Scientist: The target is an anti-anti-sigma factor from Pseudonocardia: MLTTAPQPVAAPEPDQLEVRLHSPTPEVVLMRVNGDLDVTTARALAARAGQQLLRAPHLVIDLTDVRFLGIRGLDTLRALHEQATATGTQVHLAAPHHAVRRPLRLSGLDQLLPTDSSAEMILARLATPHWPCSTTLPAR

The starting binder is a nanobody, numbered sequentially rather than by an antibody scheme: EVQLVESGGGVVQPGGSLRLSCVASRIISSGNWMAWYRQTPGNQRDWLATILARGLIIYADSVKGRFTVSRDNAKNTVYLQMNSLRPEDTALYYCRDFWYGYWGQGTLVTVSS

A model of the two together, with the target as the first chain:
């Protein structure tokens, strides 16, 4: 009861990160983030995301409302990837904005954390395991 | 803030069909997701399906192919069409508002001869 998300997502204050947690399926935790990822807010993201790593096999971090992803944010996501690997959790990123996708690509982090343009696309991929184009596999 | 009312439950023979409705007192579209669950006595609620804001629907493996979810945003209603019903589908069926976590009171489905 006290841990529900009673407040709607609000516009971020400077130096604040708003996080909302949801369970769209039993196998996925969805973490919606609002605000920029700087040194202060990256620490809050790490703490909140780290708490989810043992709750489900998939953690989706929705960065749709994030307009800036700096080096501290990248370091945080990389550390989270390593923690998630240790617990058997896969972290996914929803990042529609170029200003967020480009740092992910340049750092190579998008090769470690599957990244899509929306949480809905990630959920679709997770819910309907499909063959990548190669899995309807010629070797069979 | 949001009231959810399920309806459409009843008694049906194996192999039969039912359509459940979930009516919300406020708009459930535009970034809000809805889900269907069911519960048998003595067990936890089982997730069945989630319908996303843009209409994508994710089904639990246990009901895929037999159950279909749809949404009518103009009526603030989500539907669960259940086909090829089996006795093990007997349960209290709930809908849930995703963003706020509200539950309806449930509608009973009994599948028996």
């Amino acid at each position: 009861m006290l841990t529900t998300a009673p407040q709607p997502v609000a516009a971020p204050e400077p130096d604040q990160l708003e996080v909302r947690l949801h369970s769209p399926t039993p196998e996925v935790v969805l973490m919606r983030v609002n605000g920029d990822l700087d040194v202060t807010t990256a620490r809050a993201l790490a703490a909140r995301a780290g708490q989810q790593l043992l709750r489900a096999p998939h953690l989706v971090i929705d960065l749709t409302d994030v307009r800036f992803l700096g080096i501290r944010g990248l370091d945080t996501l990389r550390a989270l990837h390593e923690q998630a690997t240790a617990t058997g959790t896969q972290v996914h990123l929803a990042a529609p904005h170029h200003a967020v996708r480009r740092p992910l690509r340049l750092s190579g982090l998008d090769q470690l954390l599957p990244t899509d343009s929306s949480a809905e696309m990630i959920l679709a991929r997770l819910a309907t395991p499909h063959w990548p184009c190669s899995t309807t596999l010629p070797a069979r | 803030e949001v009231q959810l009312v399920e309806s459409g439950g009843g008694v049906v023979q194996p192999g039969g069909s039912l359509r459940l409705s979930c009516v919300a007192s406020r708009i459930i579209s535009s970034g809000n997701w809805m889900a269907w669950y069911r519960q048998t006595p003595g067990n936890q609620r089982d997730w069945l399906a989630t319908i996303l804001a843009r209409g994508l629907i994710i089904y639990a493996d246990s009901v895929k192919g037999r159950f279909t979810v749809s949404r009518d945003n103009a009526k603030n209603t989500v539907y669960l069409q259940m086909n090829s019903l089996r006795p093990e589908d007997t349960a209290l069926y709930y809908c849930r508002d995703f963003w706020y976590g509200y539950w309806g009171q449930g509608t009973l489905v009994t599948v028996s001869s």

How does it sit?

Colleague: Every structure and outcome here is computed, not measured. In binder CDR1, W33 rests on target P24, L30 and L123. Framework W47 covers target loop residues T25 and P26, while CDR2's T50 hydrogen-bonds to the backbone of target P24. Binder L52, A53, R54, L56 and I58 line the target helix from E120 to A127. In CDR3, F98 meets target H22, S23 and P24, and W99 meets target H22 and R32.

Scientist: With that as the baseline, are the binder swaps L56I and I58L together favourable or unfavourable?

Colleague: Favourable, by prediction, so both enter the baseline. Position 56 still touches target A124, while L58 keeps target T25 and L123 but leaves A127. Binder W99 also gains target L30. Rearranged branching may improve the fit, though neither swap can be credited alone.

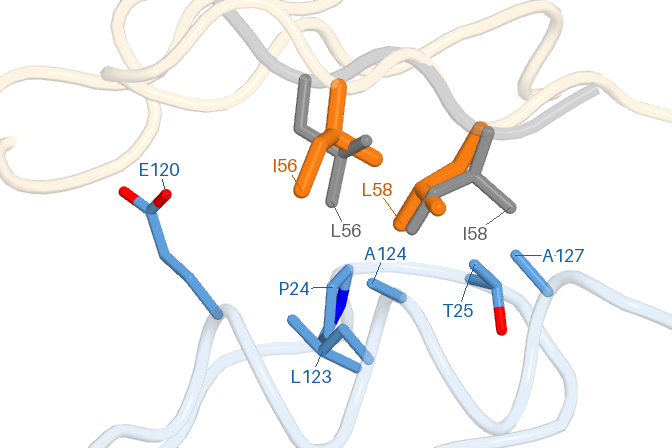
L56I and I58L near target T25, L123, A124 and A127, with old side chains gray, new ones orange and target residues blue. Only one of the repeated predictions is pictured each time, with dashes for its possible hydrogen bonds; the description keeps to bonds found in a majority of the models.

Scientist: Is the F98W variant a stronger binder than the baseline?

Colleague: No, it is predicted to be far weaker. Binder F98 fits against target H22, S23, P24 and L30, whereas the variant has no reliable placement. The larger indole may not fit there.

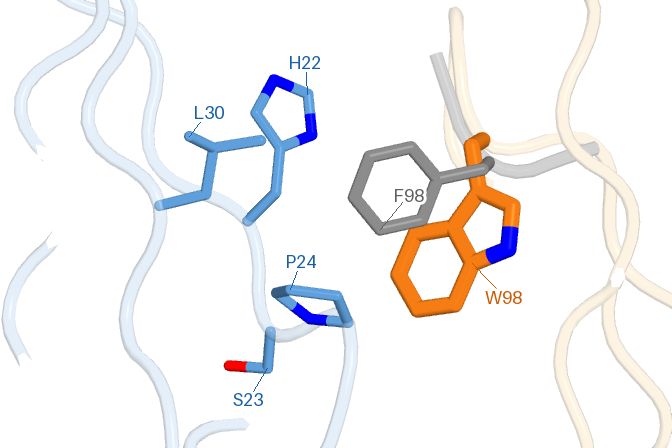
F98W laid onto the baseline's pose, with target H22, S23, P24 and L30.

Scientist: Give me a call on L52F: keep, cut, or indifferent?

Colleague: Cut; predicted binding worsens sharply. The leucine nestles against target E120 and L123, and with phenylalanine the docking becomes uncertain. Both are hydrophobic, so shape probably matters.

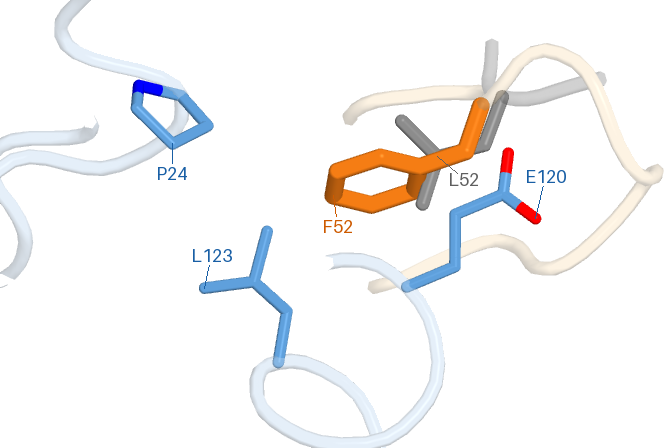
L52F beside target P24, E120 and L123.

Scientist: Could W33R with R96I give a tighter hold on the target?

Colleague: No, a much looser one is expected, with no convincing complex. Binder W33 now contacts target L30, E120 and L123 and hydrogen-bonds to E120, while CDR3's R96 has no consistent target partner. Losing the indole could be costly, but the swaps' effects are entangled.

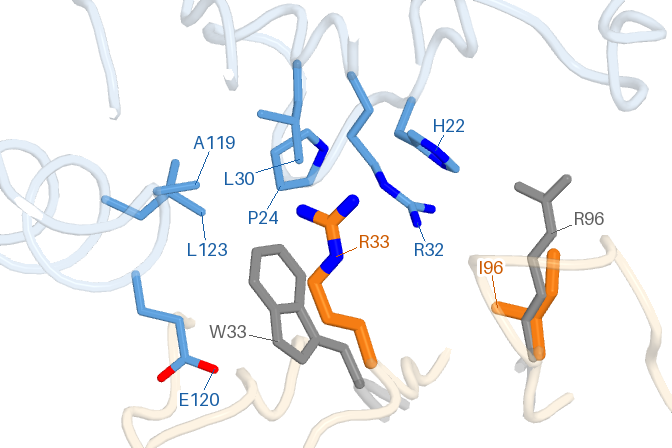
W33R and R96I overlaid on the baseline's pose, near target H22, L30, E120 and L123.

Scientist: Is L52I favourable or unfavourable for binding?

Colleague: Strongly unfavourable in the predictions. No dependable arrangement replaces leucine's packing against target E120 and L123. Isoleucine is the same size but branches nearer the backbone, which suggests a very particular fit.

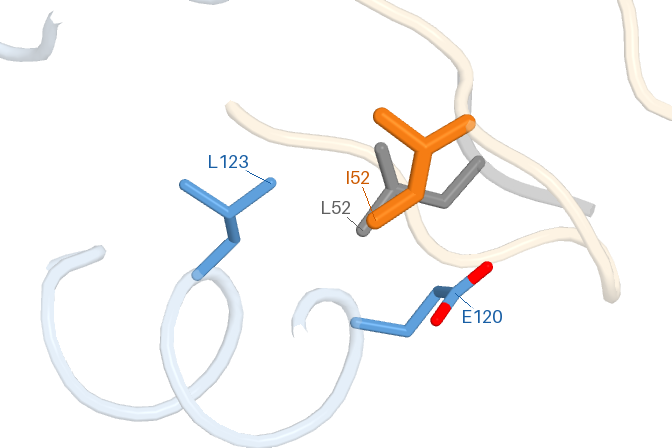
L52I with target E120 and L123.

Scientist: Does R96W make a stronger binder than the baseline?

Colleague: No, a far weaker one as modelled, and its position is unresolved. Since the arginine makes no lasting target contact, the contacts don't explain this.

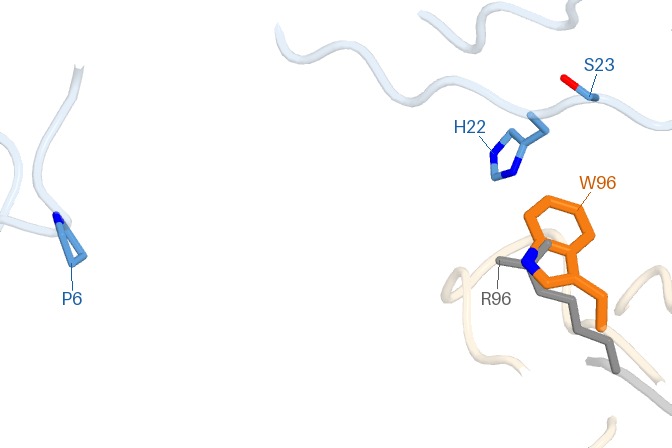
R96W shown with target P6, H22 and S23.

Scientist: Keep, cut, or indifferent on L52S?

Colleague: Cut; computed binding falls steeply, leaving no trustworthy pose. Small, polar serine probably cannot fill the space leucine occupies against target E120 and L123.

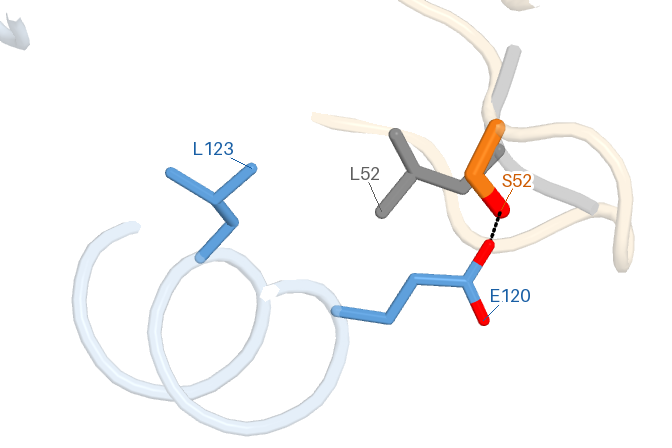
L52S next to target E120 and L123.

Scientist: Could L58Y tighten the hold?

Colleague: No, the predicted hold is much looser. Binder L58 spans target T25 and L123, bridging loop and helix, but the tyrosine variant cannot be placed with confidence. Isoleucine and leucine both fit here, so a bulky ring may crowd the site.

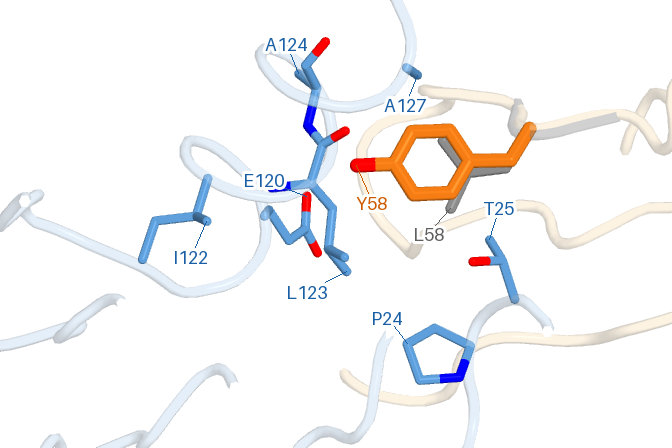
L58Y superimposed on the baseline's pose, among target T25, L123, A124 and A127.

Scientist: Would you call W33N favourable or unfavourable?

Colleague: Very unfavourable, as computed, with no clear binding position. Asparagine can donate a hydrogen bond, but it is probably too short to reproduce tryptophan's bond to target E120 while covering L30 and L123.

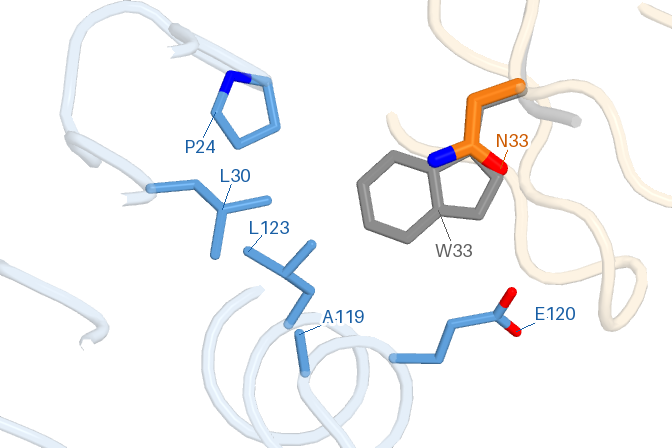
W33N laid onto the baseline's pose, with target P24, L30, E120 and L123.

Scientist: Is the R96L variant stronger than the baseline?

Colleague: No, it is expected to bind far more weakly, and its placement is doubtful. Again, there is no persistent target contact to lose. Every variant replacing this arginine fares badly, so it might support the binder's own loop shape.

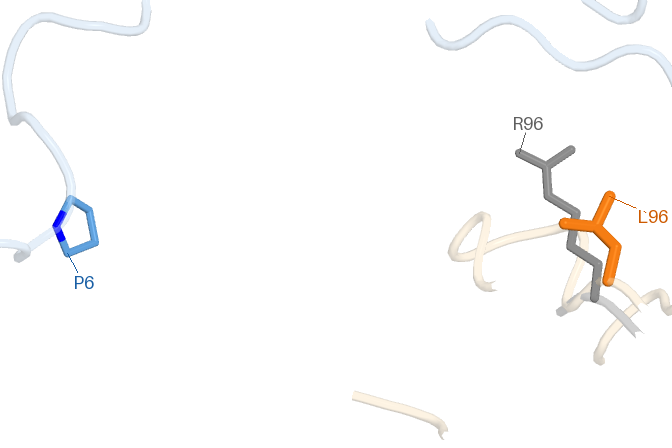
R96L shown with target P6.

Scientist: What's your call on T50V plus F98M?

Colleague: Cut; modelled binding is much worse, without a credible pose. Valine lacks the hydroxyl that threonine offers to the backbone of target P24, and methionine replaces the ring lying on target H22, S23, P24 and L30. Either or both could be responsible.

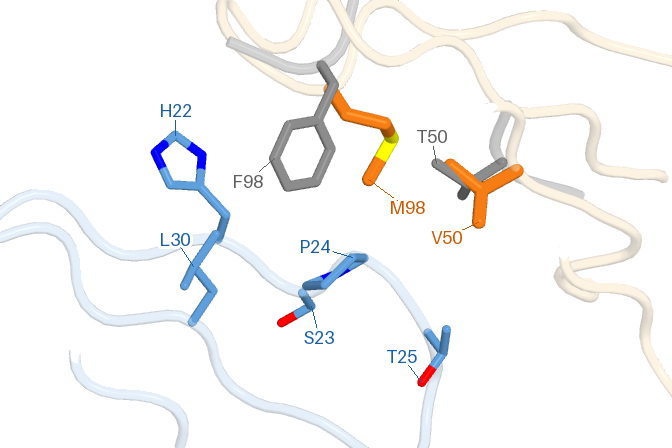
T50V and F98M near target H22, S23, P24, T25 and L30.

Scientist: Might L52Y with I56S grip more tightly?

Colleague: No, far more loosely by prediction, and the docking is unclear. Tyrosine replaces the leucine against target E120 and L123, while serine shortens the side chain on target A124. The other swaps at 52 make tyrosine a suspect, but I56S is not tested alone.

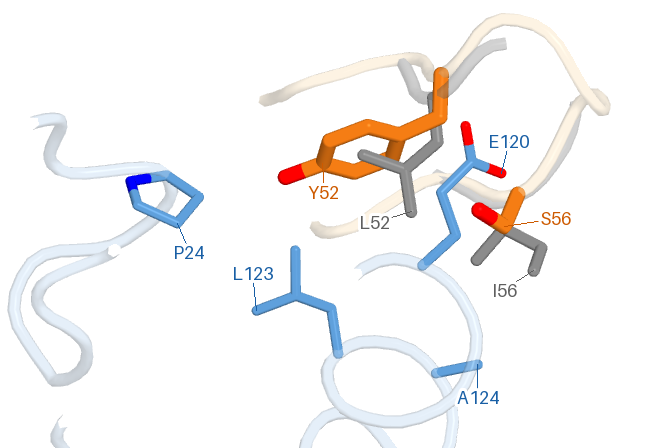
L52Y and I56S overlaid on the baseline's pose, with target P24, E120, L123 and A124.

Scientist: Is R54S favourable or unfavourable?

Colleague: Favourable for predicted binding, and it joins the baseline. Just before the swap, the arginine only leans on target E120. Serine hydrogen-bonds to that glutamate through both backbone and side chain, and the binder shifts. A short, well-placed donor seems to suit this carboxylate better than a long, flexible positive charge.

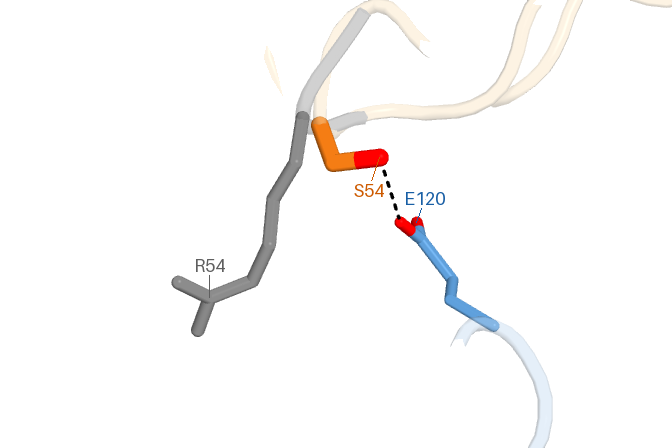
R54S beside target E120.

Scientist: Does T50W with W99N bind more strongly than this baseline?

Colleague: No, much more weakly in the predictions, with no reliable complex. A large ring replaces the threonine bonded to target P24's backbone, and asparagine replaces the indole covering target H22, L30 and R32. Crowding, the missing bond and lost packing are all plausible causes.

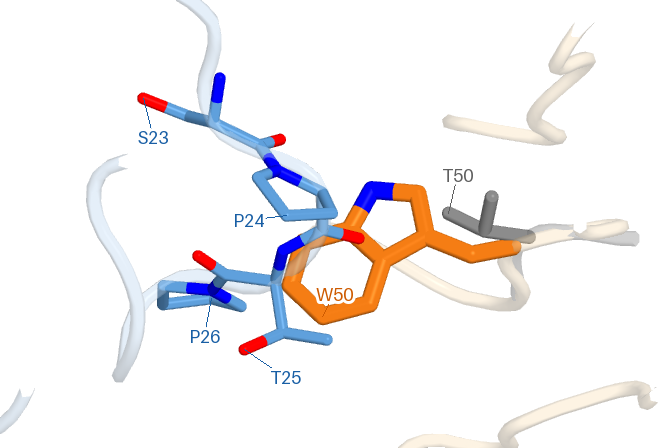
T50W superimposed on the baseline's pose, with target S23, P24, T25 and P26.

Scientist: And W33Y: keep, cut, or indifferent?

Colleague: Cut; expected binding drops a long way. Tyrosine still touches target E120 but loses the hydrogen bond and the packing on target P24, L30 and L123. The binder moves, with F98 leaving target L30 and W99 leaving target H22 and L30. Apparently an aromatic ring alone cannot replace the indole's breadth and donor geometry.

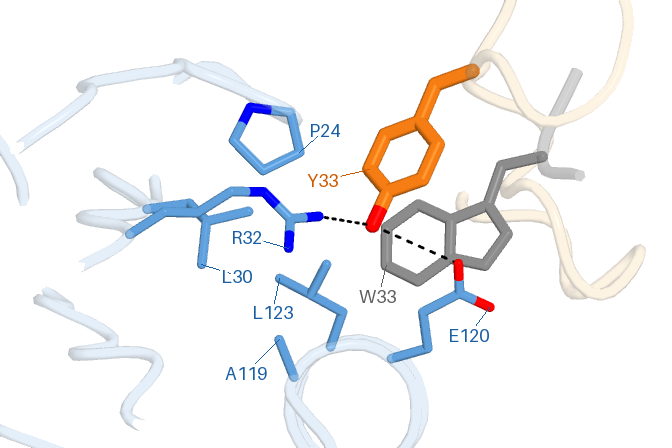
W33Y among target P24, L30, E120 and L123.

Scientist: Could F98I give the binder a tighter hold?

Colleague: Yes, a much tighter predicted hold, so it is carried forward. Isoleucine keeps the packing on target P24 and gives up that on H22, S23 and L30, while its backbone gains a hydrogen bond to target H22. The binder repositions, and its W47 loses a hydrogen bond to target P24's backbone. The compact, branched side chain may let the CDR3 backbone approach more favourably, outweighing those losses.

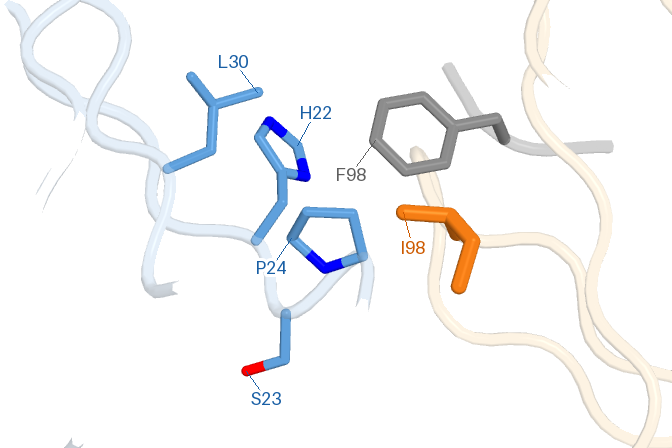
F98I with target H22, S23, P24 and L30.

Scientist: Which design is best overall?

Colleague: The one carrying R54S, L56I, I58L and F98I, which has a confidently modelled interface and is predicted to bind far better than the start: EVQLVESGGGVVQPGGSLRLSCVASRIISSGNWMAWYRQTPGNQRDWLATILASGIILYADSVKGRFTVSRDNAKNTVYLQMNSLRPEDTALYYCRDIWYGYWGQGTLVTVSS

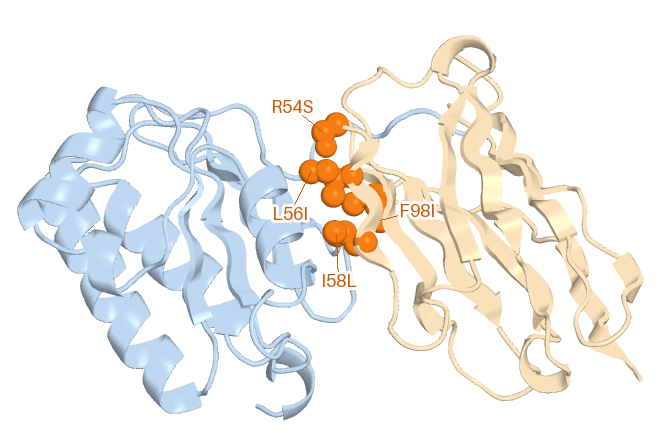
The whole final complex, with the target pale blue, the binder pale orange and side chains that differ from the start as orange spheres.

Scientist: So what does this target want from a binder?

Colleague: The predictions favour closely fitted hydrophobic packing over target P24, L30 and L123, flanked by hydrogen bonds to target E120 and H22. On the binder, that means tryptophan at 33, leucine at 52, a small donor such as serine at 54, and isoleucine at 98. The best design also has branched aliphatic residues at 56 and 58, W47 and T50 on the target loop, and W99 across target H22, L30 and R32, though their separate contributions are less certain.

They argue against smaller side chains at binder position 33, changes of shape at 52, tyrosine at 58 and tryptophan at 98. They also favour keeping binder R96, even though it has no steady partner on the target.